# Nanobody mutations against a DUF3783 domain-containing protein

The target is a DUF3783 domain-containing protein from Lachnospiraceae.

Target sequence: MIKTNGEQVLLYGMKDLEKERRLKGILIRMGVRIKNVSFTQCGEKVGYLAGIKGFEPNVSMEEKEPVQEEMMILKGFSNMRLDLLLKEMKKNNARVDLKAIITENNQHWNLWELSEELRKEHEAMKQS

Starting nanobody, numbered sequentially: EVQLVESGGGLVQAGGSLRLSCVASGITLENSPVAWYRQPPGNERDWVATIFRDETLYADSVKGRFTVSRDNAKNTLYLQMNSLEPEDTATYYCWDGKAKIWGQGTLVTVSS

Every structure and outcome here reflects a computer prediction of the interface, not a laboratory measurement.

## p.Asn31Trp and p.Thr50Leu

In the starting nanobody, our reference, Asn31 (CDR1) touches target Leu17, and Thr50 (CDR2) meets target Phe39 and Pro66. What happens when both grow? Predicted binding is much weaker, with no reliable placement on the target. Either larger side chain may crowd the interface.

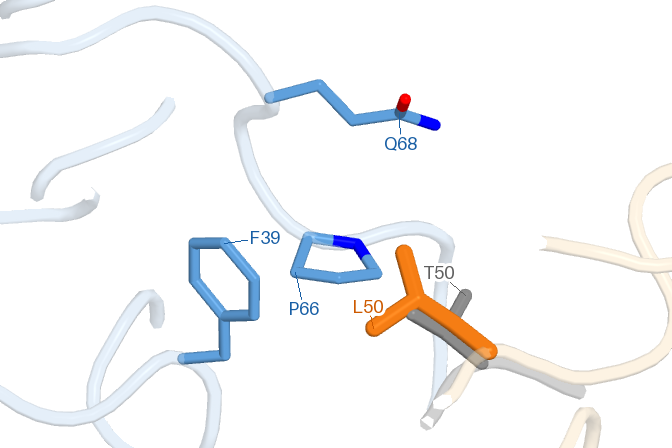
Mutation p.Thr50Leu near target Phe39, Pro66 and Gln68, with the old side chain gray, the new one orange and target residues blue. Each close-up shows one of several predicted models, with close polar atoms joined by dashes; the discussion ignores those that don't recur across predictions.

## p.Phe52Leu and p.Lys98Arg

The binder's Phe52 (CDR2) rests against target Gly13 and Phe39, and its Lys98 (CDR3) against target Lys15. How do leucine and arginine compare? The modelled interaction gets far weaker, and the binding arrangement becomes uncertain. Leucine may fill the ring's space poorly, though arginine could also contribute.

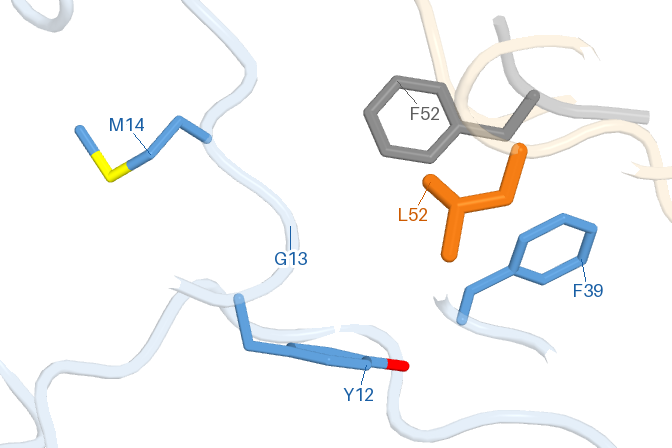
Mutation p.Phe52Leu, overlaid on the earlier pose, near target Gly13 and Phe39.

## p.Asn31Ser and p.Phe52Leu

What if the binder shortens Asn31, beside target Leu17, while giving up the ring against target Gly13 and Phe39? This is expected to reduce affinity sharply, and no dependable pose emerges. The recurrence of Leu52 casts suspicion on it without isolating it.

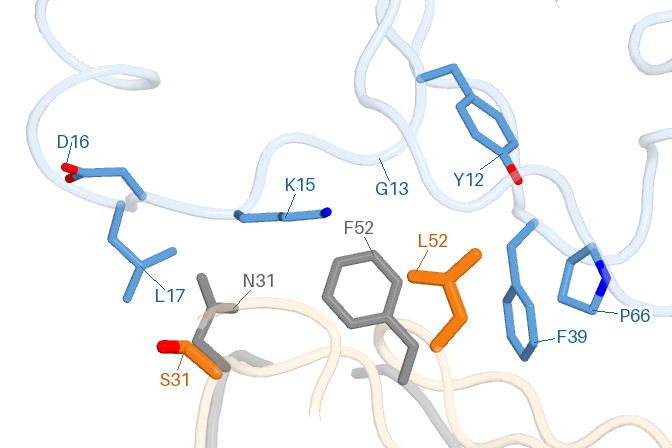
Mutations p.Phe52Leu and p.Asn31Ser, overlaid on the earlier pose, near target Gly13, Leu17 and Phe39.

## p.Pro33Met and p.Gly97Asp

The binder's Pro33 (CDR1) touches target Lys15, which also hydrogen-bonds to the backbone of binder Gly97 (CDR3). What do a flexible side chain and an acid do here? Predicted binding is stronger, and this variant becomes the reference.

Met33 reaches target Gln68, while Asp97 touches that residue and forms a salt bridge with target Lys15. Binder Phe52 gains contact with Lys15 as binder Lys98 loses it, and binder Glu55 picks up target Thr40. The charge pairing and added packing plausibly outweigh a new like-charge encounter between binder Lys100 and target Lys15.

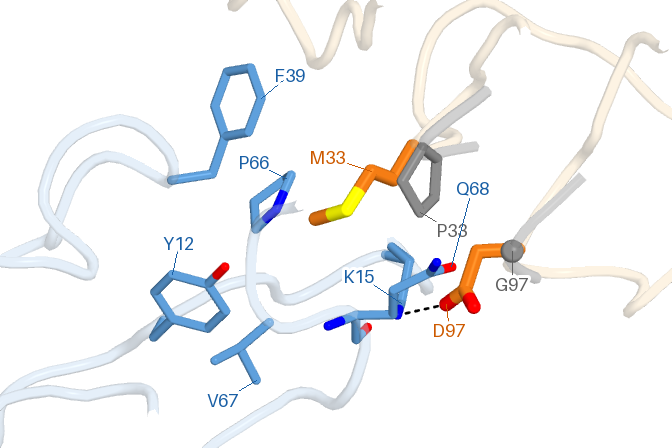
Mutations p.Pro33Met and p.Gly97Asp near target Lys15 and Gln68.

## p.Phe52Trp and p.Arg53Tyr

Binder Phe52 now lies against target Gly13, Lys15 and Phe39. Its neighbour Arg53 hydrogen-bonds to the target's Met14 backbone and forms a salt bridge with target Glu20. How do two large aromatics fare? The modelled interaction gets much weaker, with no trustworthy pose. Tyrosine cannot supply the positive charge, and tryptophan may be too bulky.

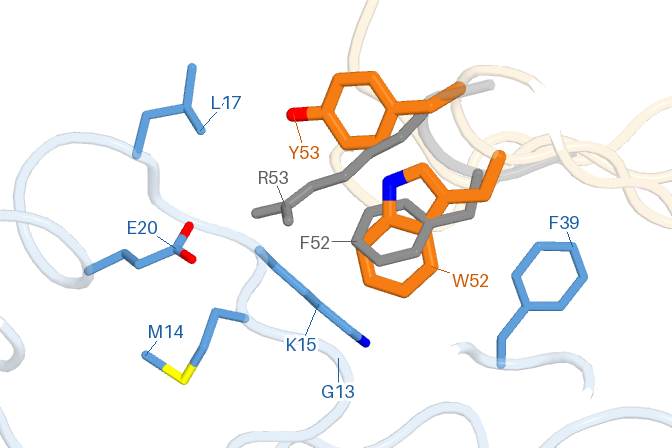
Mutations p.Phe52Trp and p.Arg53Tyr near target Gly13, Met14, Glu20 and Phe39.

## p.Met33Leu and p.Glu55Thr

Binder Met33 touches target Gln68, while Glu55 (CDR2) hydrogen-bonds to target Ser38 and contacts target Phe39 and Thr40. What follows from shorter, branched replacements? Predicted binding is far weaker, and the nanobody has no clear placement. Both may lack the necessary reach.

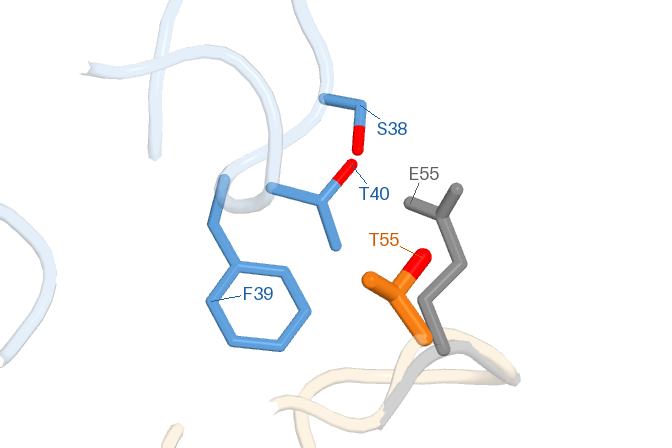
Mutation p.Glu55Thr, overlaid on the earlier pose, near target Ser38, Phe39 and Thr40.

## p.Phe52Leu and p.Arg53Asn

What if the binder shrinks both Phe52, against target Gly13, Lys15 and Phe39, and Arg53, linked to target Met14 and Glu20? The modelled interaction gets weaker. Leu52 keeps only Phe39, and Asn53 finds no lasting partner. Binder Met33 gains target Phe39, but binder Trp95 loses a hydrogen bond to target Gln68. The smaller pair probably leaves CDR2 less well anchored.

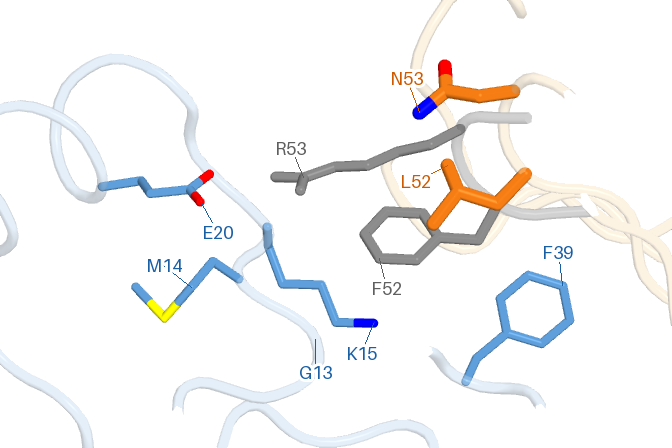
Mutations p.Phe52Leu and p.Arg53Asn near target Gly13, Met14, Glu20 and Phe39.

## p.Asn31Gln and p.Arg53Tyr

Binder Asn31 only grazes target Lys15 and Leu17, whereas Arg53 holds target Met14 and Glu20. What do glutamine and tyrosine bring? They are expected to reduce affinity greatly. Gln31 makes no persistent contact, and Tyr53 merely brushes target Leu17. Binder Phe52 also slips from target Gly13 and Lys15, suggesting that losing the charged anchor may unsettle its neighbour.

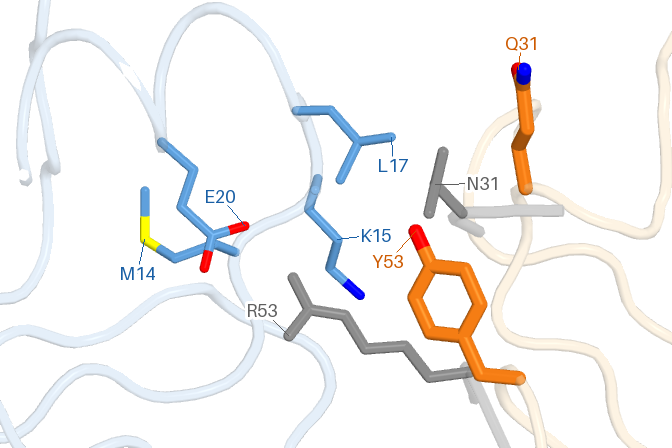
Mutations p.Arg53Tyr and p.Asn31Gln near target Met14, Leu17 and Glu20.

## p.Ile51Thr and p.Glu55Arg

In CDR2, Ile51 skims target Phe39 and Glu55 hydrogen-bonds to target Ser38. How does added polarity combine with a charge reversal? Predicted binding is much weaker, and the pose is unresolved. Arginine cannot accept a hydrogen bond as glutamate does, and Thr51 might disturb the nanobody's own packing.

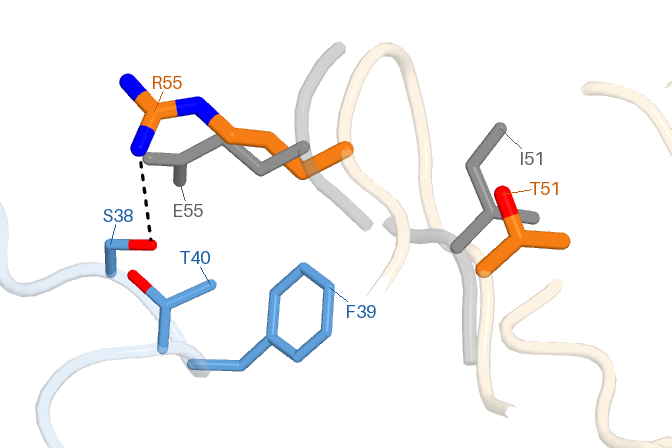
Mutations p.Glu55Arg and p.Ile51Thr near target Ser38, Phe39 and Thr40.

## p.Phe52Leu and p.Asp97Phe

Binder Phe52 touches target Gly13, Lys15 and Phe39, and Asp97 pairs with Lys15 beside target Gln68. What if one position loses a ring and the other gains one? The modelled interaction gets far weaker. Leu52 retains only Phe39, while Phe97 touches Lys15 and Gln68 without polar bonding. Hydrogen bonds from binder Arg53 and Trp95 also disappear, so the cost probably spreads beyond the mutated sites.

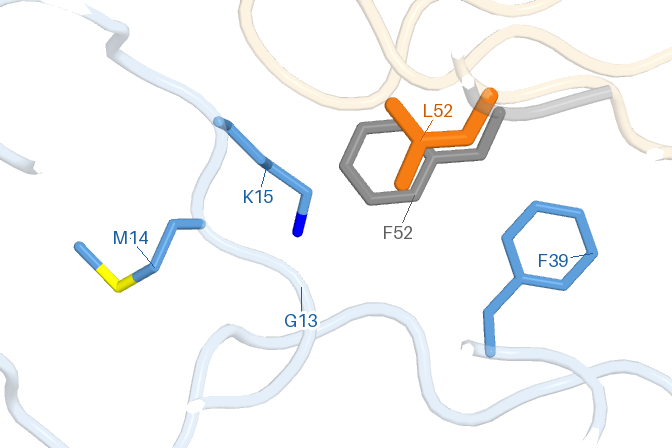
Mutation p.Phe52Leu near target Gly13, Lys15 and Phe39.

## p.Leu57Ala and p.Lys98Asn

Binder Leu57 (CDR2) contacts target Phe39, Thr40, Glu63 and Pro66, while Lys98 hardly reaches target Lys15. What does trimming both do? It is expected to enhance affinity, and both mutations join the reference.

Ala57 keeps Phe39 and Pro66, and Asn98 settles against Lys15. Some nearby packing is lost, including binder Thr50 against target Pro66. Removing a positive charge near the target's lysine may help, as may reduced bulk at position 57.

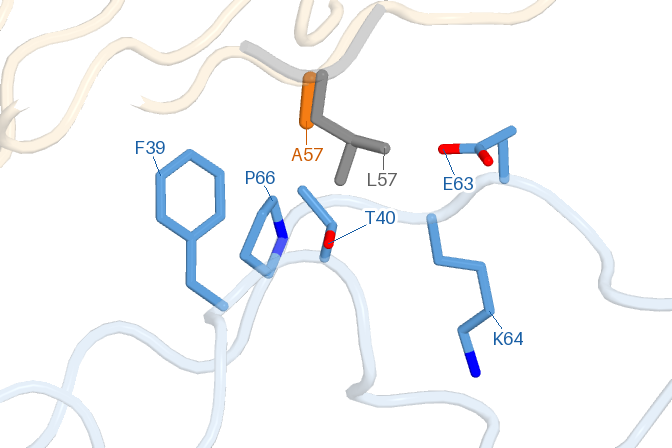
Mutation p.Leu57Ala near target Phe39, Thr40, Glu63 and Pro66.

## p.Asn31Ser and p.Thr50Lys

Binder Asn31 touches target Leu17, and Thr50 touches target Phe39. How do serine and lysine perform? Predicted binding is far weaker. Yet both contacts survive, and Lys50 adds a salt bridge to target Glu65 and a hydrogen bond to the target's Pro66 backbone. These contacts do not explain the result, although burying a charge could be costly.

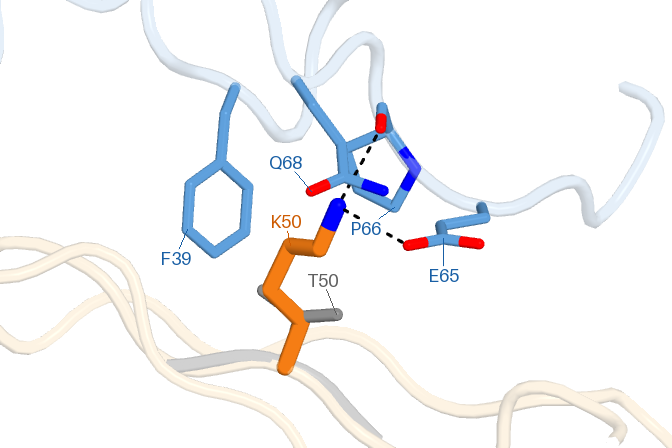
Mutation p.Thr50Lys near target Phe39, Glu65 and Pro66.

## p.Met33Pro and p.Asn98Lys

Binder Met33 meets target Gln68, and Asn98 meets target Lys15. What happens when both revert to their starting identities? The modelled interaction gets much weaker. Pro33 returns to Lys15, which Lys98 scarcely reaches, and binder Trp95 loses its hydrogen bond to Gln68. Reduced support at Gln68 and renewed charge repulsion may both matter.

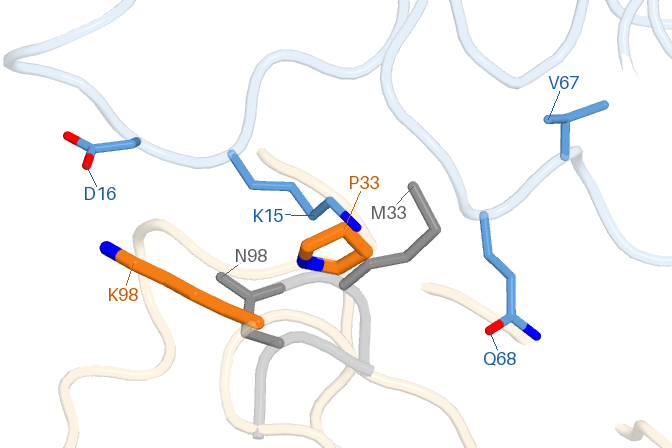
Mutations p.Met33Pro and p.Asn98Lys near target Lys15 and Gln68.

## p.Phe52His and p.Tyr58Lys

Binder Phe52 lies against target Gly13, Lys15 and Phe39, while Tyr58 brushes target Glu63. What do a polar ring and a lysine change? They are expected to reduce affinity markedly. His52 keeps Gly13 and Phe39 but loses Lys15, and Lys58 only grazes target Glu62. The contact changes are modest for such a drop, but histidine may suit this site less than a nonpolar ring.

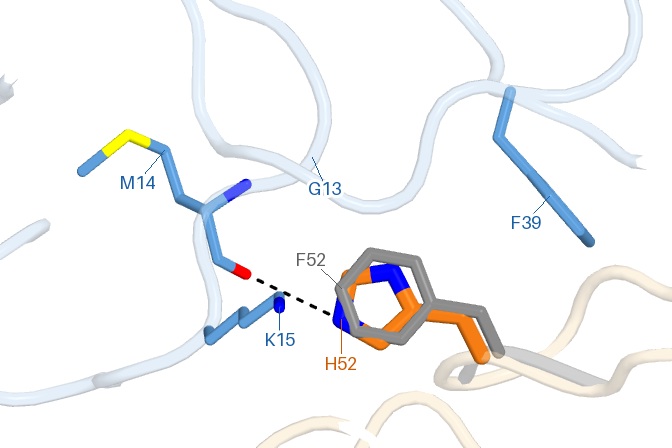
Mutation p.Phe52His near target Gly13, Lys15 and Phe39.

## p.Met33Tyr and p.Asp97Ser

Binder Met33 and Asp97 both touch target Gln68, and Asp97 forms a salt bridge with target Lys15. How do two hydroxyl-bearing residues compare? Predicted binding is stronger, making this variant the reference.

Tyr33 contacts target Phe39, Glu65 and Gln68, and hydrogen-bonds to Glu65 and the target's Pro66 backbone. Ser97 hydrogen-bonds to Lys15 and Gln68, and binder Lys100 no longer sits close to Lys15. This network probably more than replaces the salt bridge, though neither mutation can take sole credit.

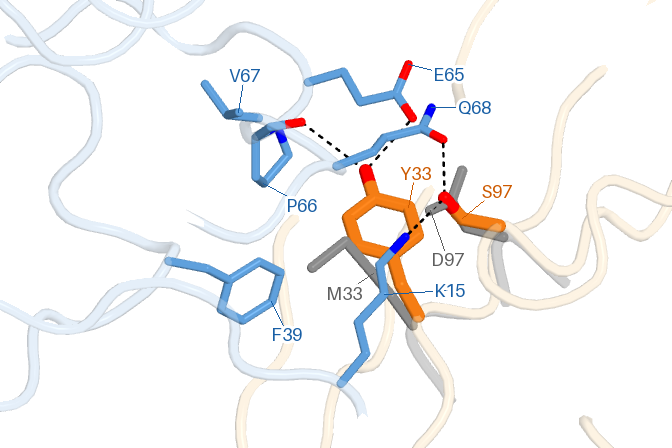
Mutations p.Met33Tyr and p.Asp97Ser near target Lys15, Phe39, Glu65, Pro66 and Gln68.

## p.Arg53Lys and p.Tyr58Leu

Binder Arg53 engages the target's Met14 backbone and Glu20, while Tyr58 skims target Glu63. What do lysine and leucine do? Predicted binding is essentially unchanged, and the reference stays. Lys53 preserves the hydrogen bond and salt bridge, and Leu58 remains peripheral. A long, positive side chain appears to be what matters at position 53.

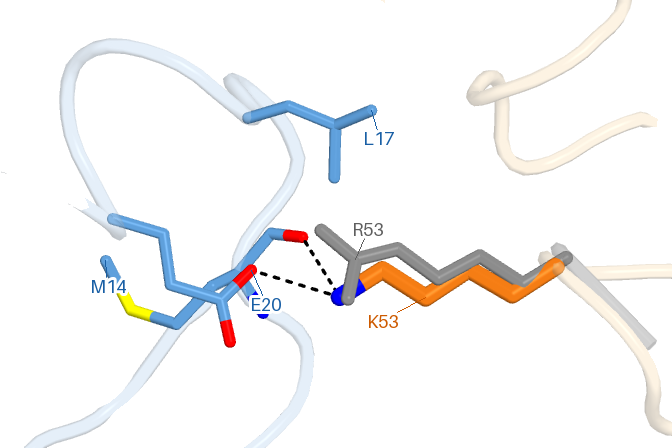
Mutation p.Arg53Lys near target Met14 and Glu20.

## p.Glu55His and p.Trp95Thr

Binder Glu55 hydrogen-bonds to target Ser38, and Trp95 (CDR3) to target Gln68. How do histidine and threonine fare? The modelled interaction gets far weaker. His55 touches only target Phe39, Thr95 has no stable partner, and binder Tyr33 loses its hydrogen bond to target Glu65. Losing polar links in separate loops likely explains the decline.

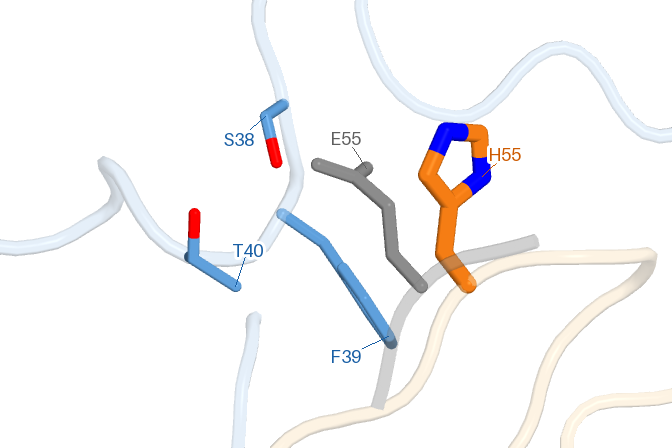
Mutation p.Glu55His near target Ser38, Phe39 and Thr40.

## The resulting nanobody

The best design carries p.Pro33Tyr, p.Leu57Ala, p.Gly97Ser and p.Lys98Asn. Its interface is modelled with confidence, and its predicted binding is much stronger than the starting nanobody's.

Final sequence: EVQLVESGGGLVQAGGSLRLSCVASGITLENSYVAWYRQPPGNERDWVATIFRDETAYADSVKGRFTVSRDNAKNTLYLQMNSLEPEDTATYYCWDSNAKIWGQGTLVTVSS

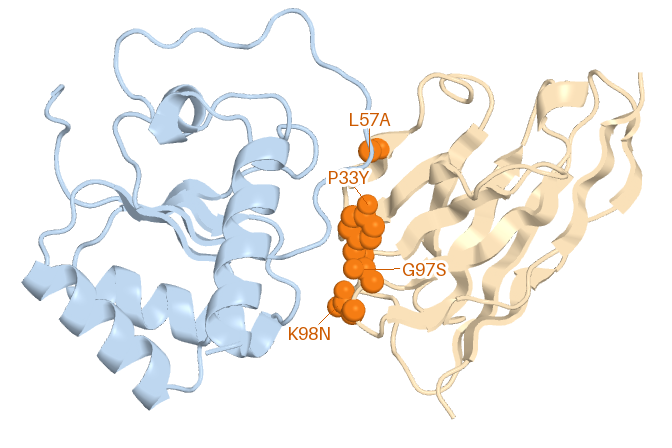
The final complex, with the target pale blue, the binder pale orange and side chains that differ from the start as orange spheres.

## What this target wants

Because mutations came in pairs, individual preferences are inferences. In CDR2, the predictions favor phenylalanine at 52 against target Gly13 and Phe39, arginine or lysine at 53 for target Met14 and Glu20, and glutamate at 55 for target Ser38. Compact Thr50 and Ala57 sit beside target Phe39.

Around target Glu65, Pro66 and Gln68, they favor the binder's hydrogen-bonding aromatics Tyr33 and Trp95. Near target Lys15, small, neutral, polar Ser97 and Asn98 fare best. Binder framework residues Tyr37, Trp47 and Lys63, never varied, complete the interface along target Glu63 to Gln68.

The predictions argue against replacing the binder's Phe52 or Glu55, removing the charge at 53, enlarging 50, or placing a positive charge at 98. Extra contacts alone do not ensure stronger predicted binding.